# Mutations in a minibinder against a cupin barrel protein

The target is a Cupin 2 conserved barrel domain-containing protein from Viridiplantae.

Target sequence: MSKAGEKDPDFPYTHLWVSADGETHITEAKMSGFELKKYAEDPQYVKEGPSPSKTVFTQLNAGLEQDFHPCPQVQFVVTLSGKWYVKATDGSVKIMGPGDVLFQDDVKNSPAKKSPGHWSGVVGDWPCQQMVIQVSRKPEVDRPGSL

Starting binder: SLAETIRQVKRQIRELKEVIEELEEEAKGGSKLLEKQIKRFKRFLKDSKAYLKKVKKAFREWIKKGGKASESELSLLDDDN

Here is the predicted structure of the unmutated complex.
Amino acid sequence: MSKAGEKDPDFPYTHLWVSADGETHITEAKMSGFELKKYAEDPQYVKEGPSPSKTVFTQLNAGLEQDFHPCPQVQFVVTLSGKWYVKATDGSVKIMGPGDVLFQDDVKNSPAKKSPGHWSGVVGDWPCQQMVIQVSRKPEVDRPGSL
Amino acid sequence: SLAETIRQVKRQIRELKEVIEELEEEAKGGSKLLEKQIKRFKRFLKDSKAYLKKVKKAFREWIKKGGKASESELSLLDDDN
């Protein structure tokens, strides 16, 4: 039993989100809507994420810098090794390292008034390896922490 | 909330300072790549501090218009020295 009234676990992610004017922002958020489920003897907290459409593994070599660009689809970026940054148009910057989960809405077909985007690049002289999970979820505006 | 945004930007600024210090230590061996990154992150730090000032200003304006803030939230408006 572990349903109604039980709090979500403290499960952080970073949300690169878009306001209606097309500016981008970074919010440190927590996942919500977990259920306690038993697949074996002991239960675990489970949250279904948005439906995946494509999984990509990528390596960003040291020295890589990406000028202003949107992400190709609404997506998660999970950092597996190394460090990298994202910079939003509001001036905020987040450094990501192993275990950090980024969720991005700043896509070309955003419903915002102008095309959103971000800057990104590798931190340090070591490569950054990432798993990218692109999802079918429609891009939203003004929804920080909506995951 | 604007208060939560202020907390987040303050954390980001601390992280930027820590990364700059780490890169400066690593660059003592003479690395053009790391020196370029250090310059970039110092610019980002400046931009983040400017953004923090903007969010603090917006929070003060929200309070003036009747927004209710707890004592801990009000303390976020103090200087970061």

All structures and binding effects here are computed and would need to be confirmed by experiment.

## Round 1: L34I + F44Q

On the binder's second helix, L34 lay against target G124 and D125, and F44 against target Y85, K87 and V93. Mutating both was predicted to diminish binding, so the starting design remained the running best. I34 kept the same partners. Q44 hydrogen-bonded to target K87 and the G91 backbone but left Y85, suggesting that polar bonds did not replace aromatic packing.

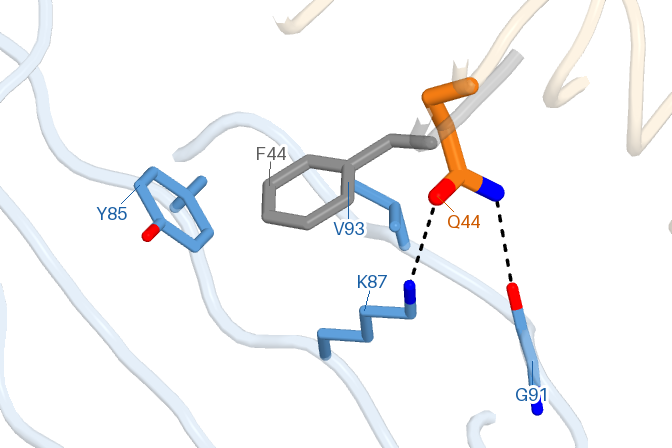
F44Q beside target Y85, K87, G91 and V93, with the old side chain gray, the new one orange and target residues blue. The close-ups each come from a single predicted structure, whose polar contacts are dashed; the description keeps to bonds found in a majority of the models.

## Round 2: I6V + Q12H

On the binder's first helix, I6 had no stable target contact and Q12 touched target V93. The pair was predicted to be beneficial and became the running best. H12 hydrogen-bonded to target E28 and packed against E28 and K94, while binder R11 lost its salt bridge to E28. V6 still made no lasting contact, so histidine is the likelier contributor, though it was not tested alone.

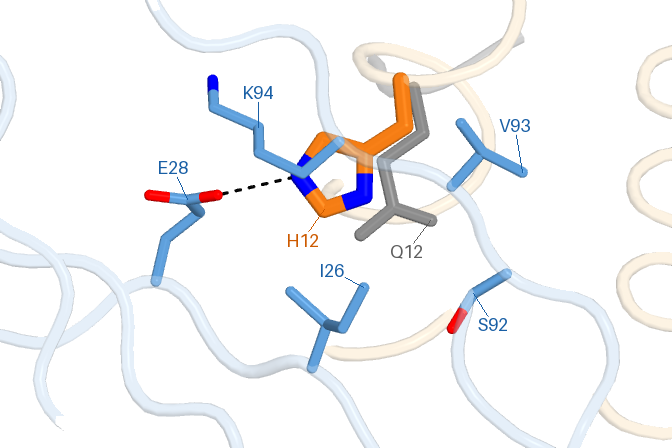
Q12H with target I26, E28, S92, V93 and K94.

## Round 3: Q8R + Y51F

Binder Q8 hydrogen-bonded to the target E28 backbone, while binder Y51 hydrogen-bonded to target D90 and rested on D90 and S92. The mutations were predicted to destabilize the complex greatly and were discarded. R8 touched only target T27, and F51, lacking the hydroxyl, kept only packing with D90. Either lost hydrogen bond could account for the decline.

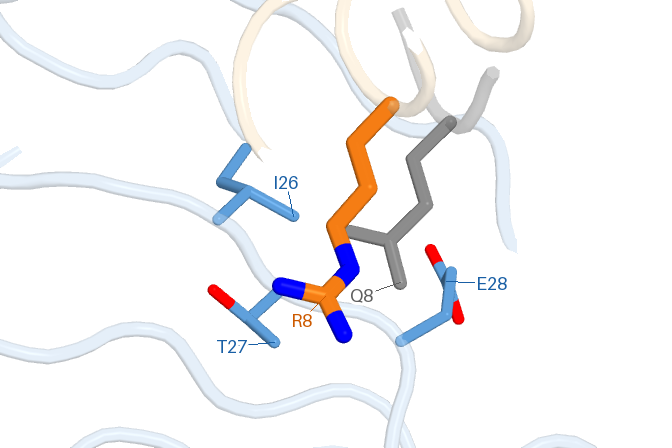
Q8R near target I26, T27 and E28.

## Round 4: Q37Y + R40N

Binder Q37 lay against target V123 and G124 and hydrogen-bonded to the G124 backbone, while binder R40 formed a salt bridge with target E65. This pair was predicted to be strongly deleterious and was dropped. The model could not place the mutant reliably, so its contacts are unknown. A bulky tyrosine may fit poorly so near the target backbone.

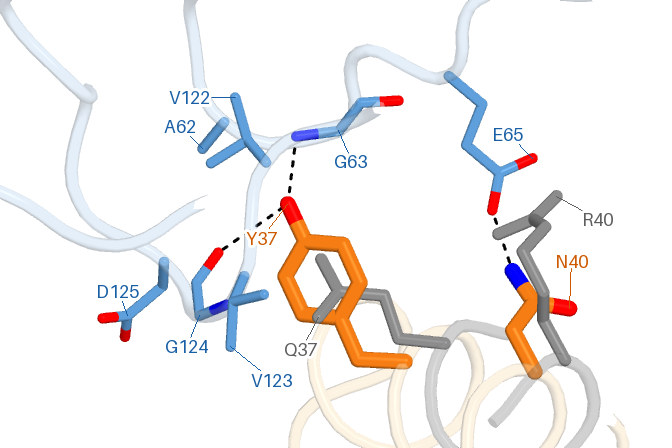
Q37Y + R40N with target residues including E65, V123 and G124.

## Round 5: F44E + Y51M

Binder F44 covered target Y85, K87 and V93, and binder Y51 met target D90 and S92. Replacing both rings was predicted to diminish binding sharply, and the running best stood. E44 left Y85 and formed a salt bridge with K87, while binder D47 lost its own. M51 only grazed D90. The design apparently gave up aromatic packing for a mere exchange of salt bridges.

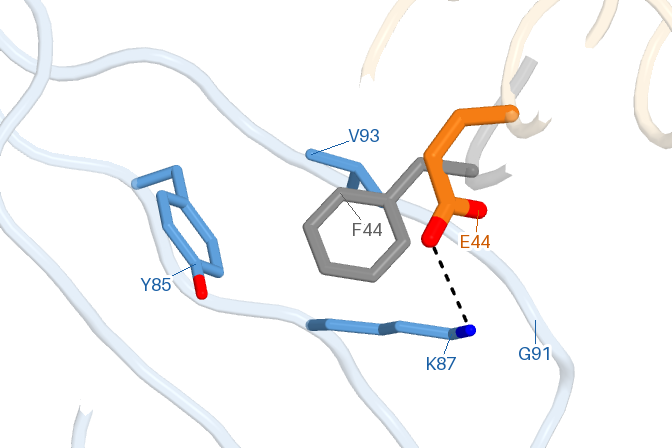
F44E beside target Y85, K87, G91 and V93.

## Round 6: L33I + Y51S

Binder L33 rested on target loop residues A62, G63 and D125, and Y51, farther along the same helix, engaged target D90 and S92. The changes were predicted to be highly deleterious and were not kept. I33 scarcely reached G63, S51 scarcely reached D90, and binder S48 lost its hydrogen bond to the target G91 backbone. Both ends of this helix's contact surface probably loosened.

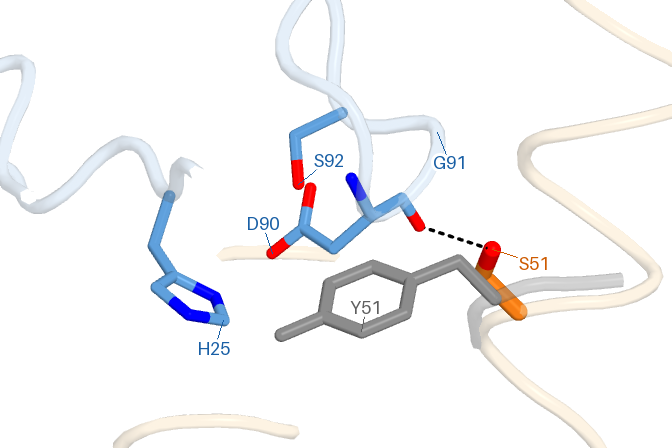
Y51S near target H25, D90, G91 and S92.

## Round 7: E22Y + L34V

Binder E22 formed a salt bridge with target K83, and binder L34 touched target G124. The pair was predicted to destabilize the complex and was set aside. Y22 found no lasting partner, and V34 only brushed target D125. Losing the charge pair, shortening the leucine or both may be responsible.

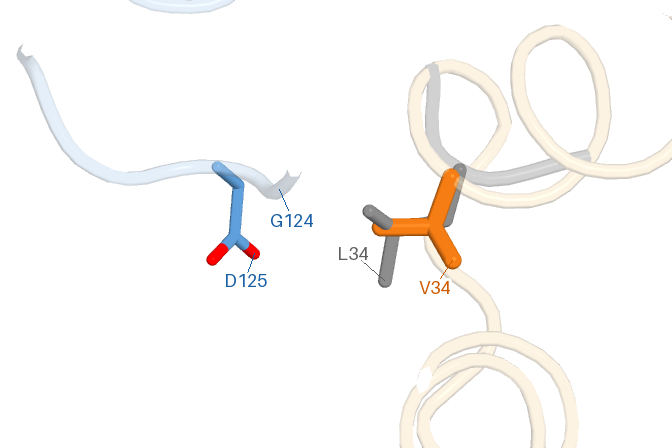
L34V beside target G124 and D125.

## Round 8: R11K + D47Q

Binder R11 lightly touched target E28, while binder D47 packed against target K87 and formed a salt bridge with it. The mutations were predicted to be neutral, leaving the running best unchanged. K11 sat near the like-charged target K94. Q47 hydrogen-bonded to K87, which suggests that an uncharged polar partner can serve there.

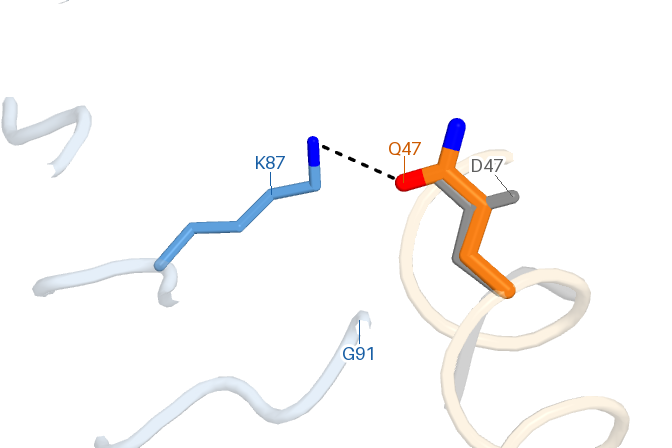
D47Q with target K87 and G91.

## Round 9: L33V + L34Q

Binder L33 contacted target A62, G63 and D125, and its neighbor L34 contacted target G124. Their replacement was predicted to diminish binding and was rejected. V33 had no persistent contact, while Q34 hydrogen-bonded to D125. That bond apparently did not make up for the leucines' packing against the loops.

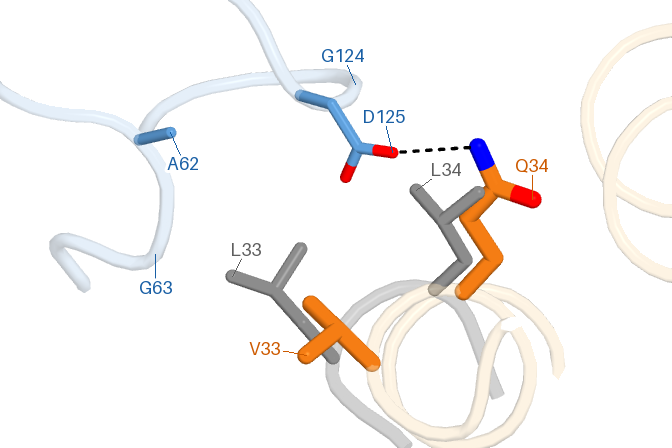
L33V + L34Q near target A62, G63, G124 and D125.

## Round 10: E15Y + Q37N

Binder E15 formed a salt bridge with target K94, and binder Q37 engaged target V123 and G124. The pair was predicted to be deleterious and was dropped. Y15 packed against K94 and hydrogen-bonded to the target I95 backbone, while N37 bonded to the backbones of target V122 and G124. These gains may have been outweighed by losing the salt bridge and the hydrogen bonds from binder Q8 and H12 to target E28.

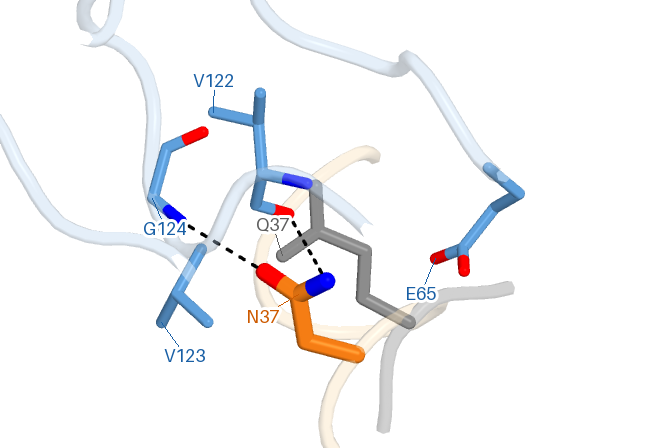
Q37N with target E65, V122, V123 and G124.

## Round 11: V19A + R40L

Binder V19 touched target I95, and binder R40 paired with target E65. The mutations were predicted to boost binding and joined I6V + Q12H in the running best. A19 only skimmed I95, while L40 gave up the salt bridge and packed against target Y85. Leucine plausibly extended the hydrophobic cluster of binder F41 and F44 around that ring, although neither mutation was tested alone.

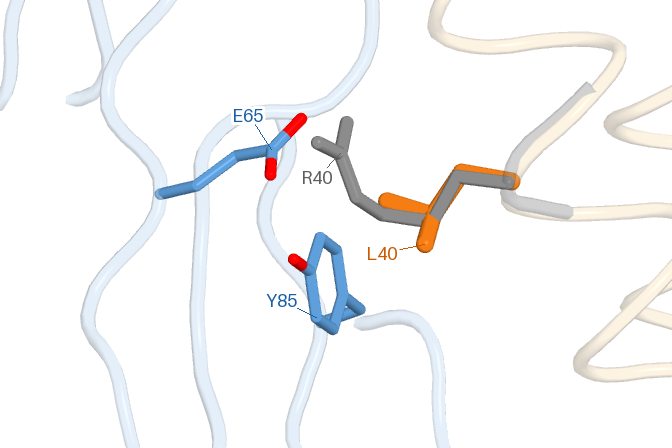
R40L beside target E65 and Y85.

## Round 12: L40V + F44L

Binder L40 and F44 shared target Y85, with F44 also touching target K87 and V93. Shrinking both was predicted to destabilize the complex severely, so neither change was kept. V40 contacted target E65 instead of Y85, while L44 retained the phenylalanine's partners. The smaller side chains probably covered the Y85 patch less fully.

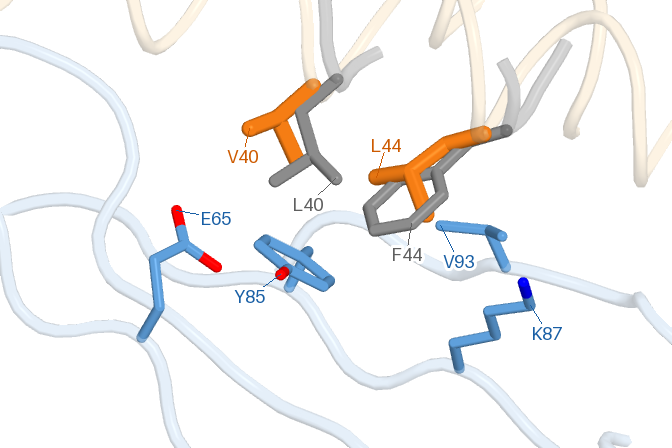
L40V + F44L with target E65, Y85, K87 and V93.

## Round 13: R11E + L16Y

Binder R11 lay against target E28 and near the like-charged K94, while binder L16 grazed target V93 and I95. The pair was predicted to diminish binding and was discarded. E11 had no stable contact, and Y16 packed against V93 and I95. With packing lost in one place and gained in another, the contacts do not clearly explain the result.

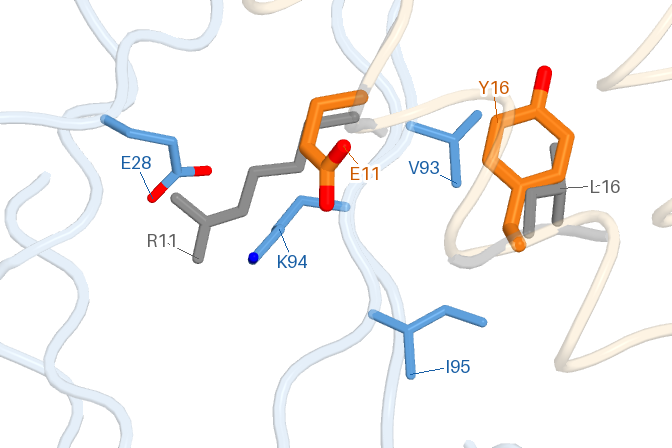
R11E + L16Y near target E28, V93, K94 and I95.

## Round 14: L33K + F44I

Binder L33 touched target A62, G63 and D125, and binder F44 sat on target Y85, K87 and V93. These mutations were predicted to be strongly deleterious, and the running best stood. K33 gained a salt bridge with D125 but lost G63. I44 kept the same partners, hinting, as in round 12, that a flat ring fits this surface better than a branched chain.

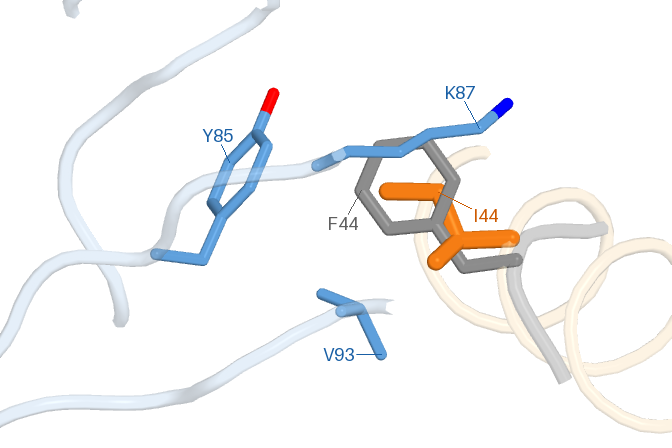
F44I beside target Y85, K87 and V93.

## Round 15: Q8N + L40A

Binder Q8 contacted target T27 and E28, hydrogen-bonding to the latter's backbone, and binder L40 touched target Y85. Shortening both was predicted to destabilize the complex and was not carried forward. N8 kept only packing with E28, and A40 made no lasting contact. Both were probably too short to reach as before.

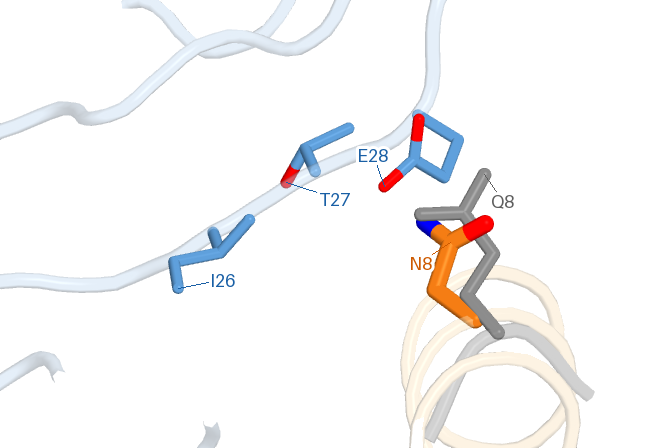
Q8N near target I26, T27 and E28.

## Round 16: L16Y + Q37M

Binder L16 brushed target V93 and I95, while binder Q37 lay on target V123 and G124 and bonded to the G124 backbone. The pair was predicted to diminish binding greatly and was rejected. No reliable bound arrangement emerged, leaving the cause uncertain. L16Y had accompanied a smaller decline in round 13, so suspicion falls on methionine, which lacks glutamine's hydrogen-bonding amide.

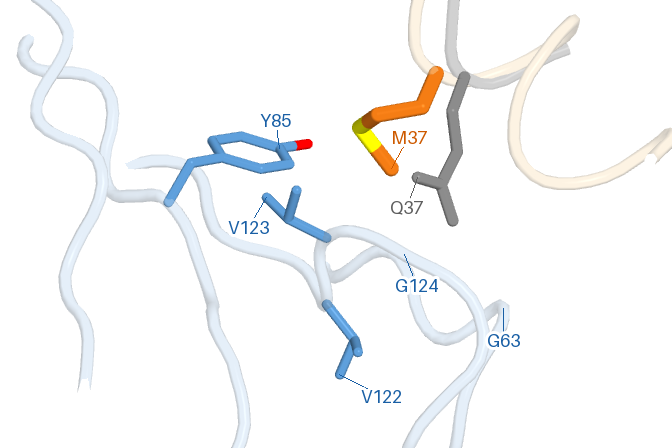
Q37M with target G63, Y85, V122, V123 and G124.

## Round 17: E22M + L34Y

Binder E22 paired with target K83, and binder L34 rested on target G124. The changes were predicted to be deleterious and were dropped. Y34 added packing and a hydrogen bond with target D125, but M22 had no stable partner and binder L33 lost target A62. As in round 7, the missing salt bridge is a plausible cause.

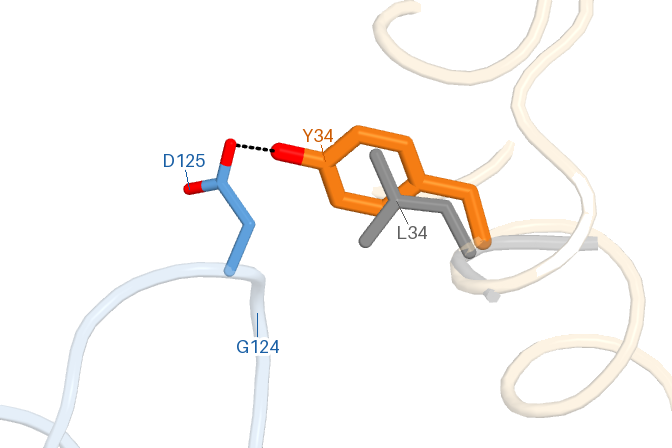
L34Y beside target G124 and D125.

## Final design: I6V + Q12H + V19A + R40L

The best design overall came from round 11, and its mutations together were predicted to boost binding greatly over the start.

Final binder: SLAETVRQVKRHIRELKEAIEELEEEAKGGSKLLEKQIKLFKRFLKDSKAYLKKVKKAFREWIKKGGKASESELSLLDDDN

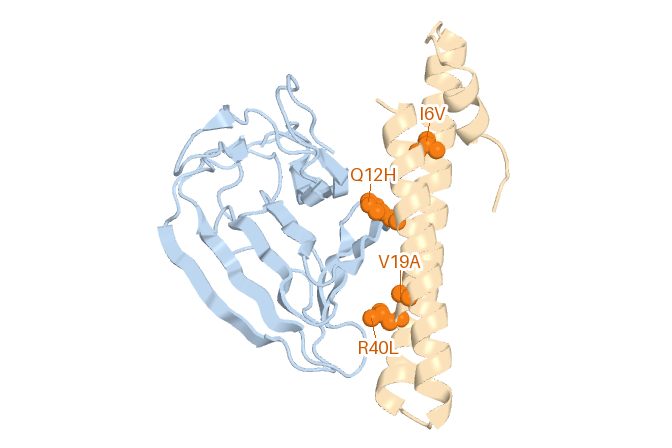
The final complex, with the target pale blue, the binder pale orange and side chains that differ from the start as orange spheres.

Because mutations came in pairs, preferences at single positions are inferences. On the binder's second helix, the predictions favor a hydrophobic cluster of L40, F41 and an aromatic F44 around target Y85. They also favor leucines at 33 and 34 against the target loops, glutamine at 37 for the target G124 backbone, and tyrosine at 51 for target D90. Either aspartate or glutamine at 47 appears to suit target K87.

On the binder's first helix, the predictions favor polar partners: Q8 and H12 for target E28, and glutamates at 15 and 22 for target K94 and K83, respectively. They disfavor removing the rings at binder positions 44 and 51, replacing Q37, shortening the packing leucines or giving up those glutamates, even when the substitute gains a hydrogen bond or salt bridge of its own.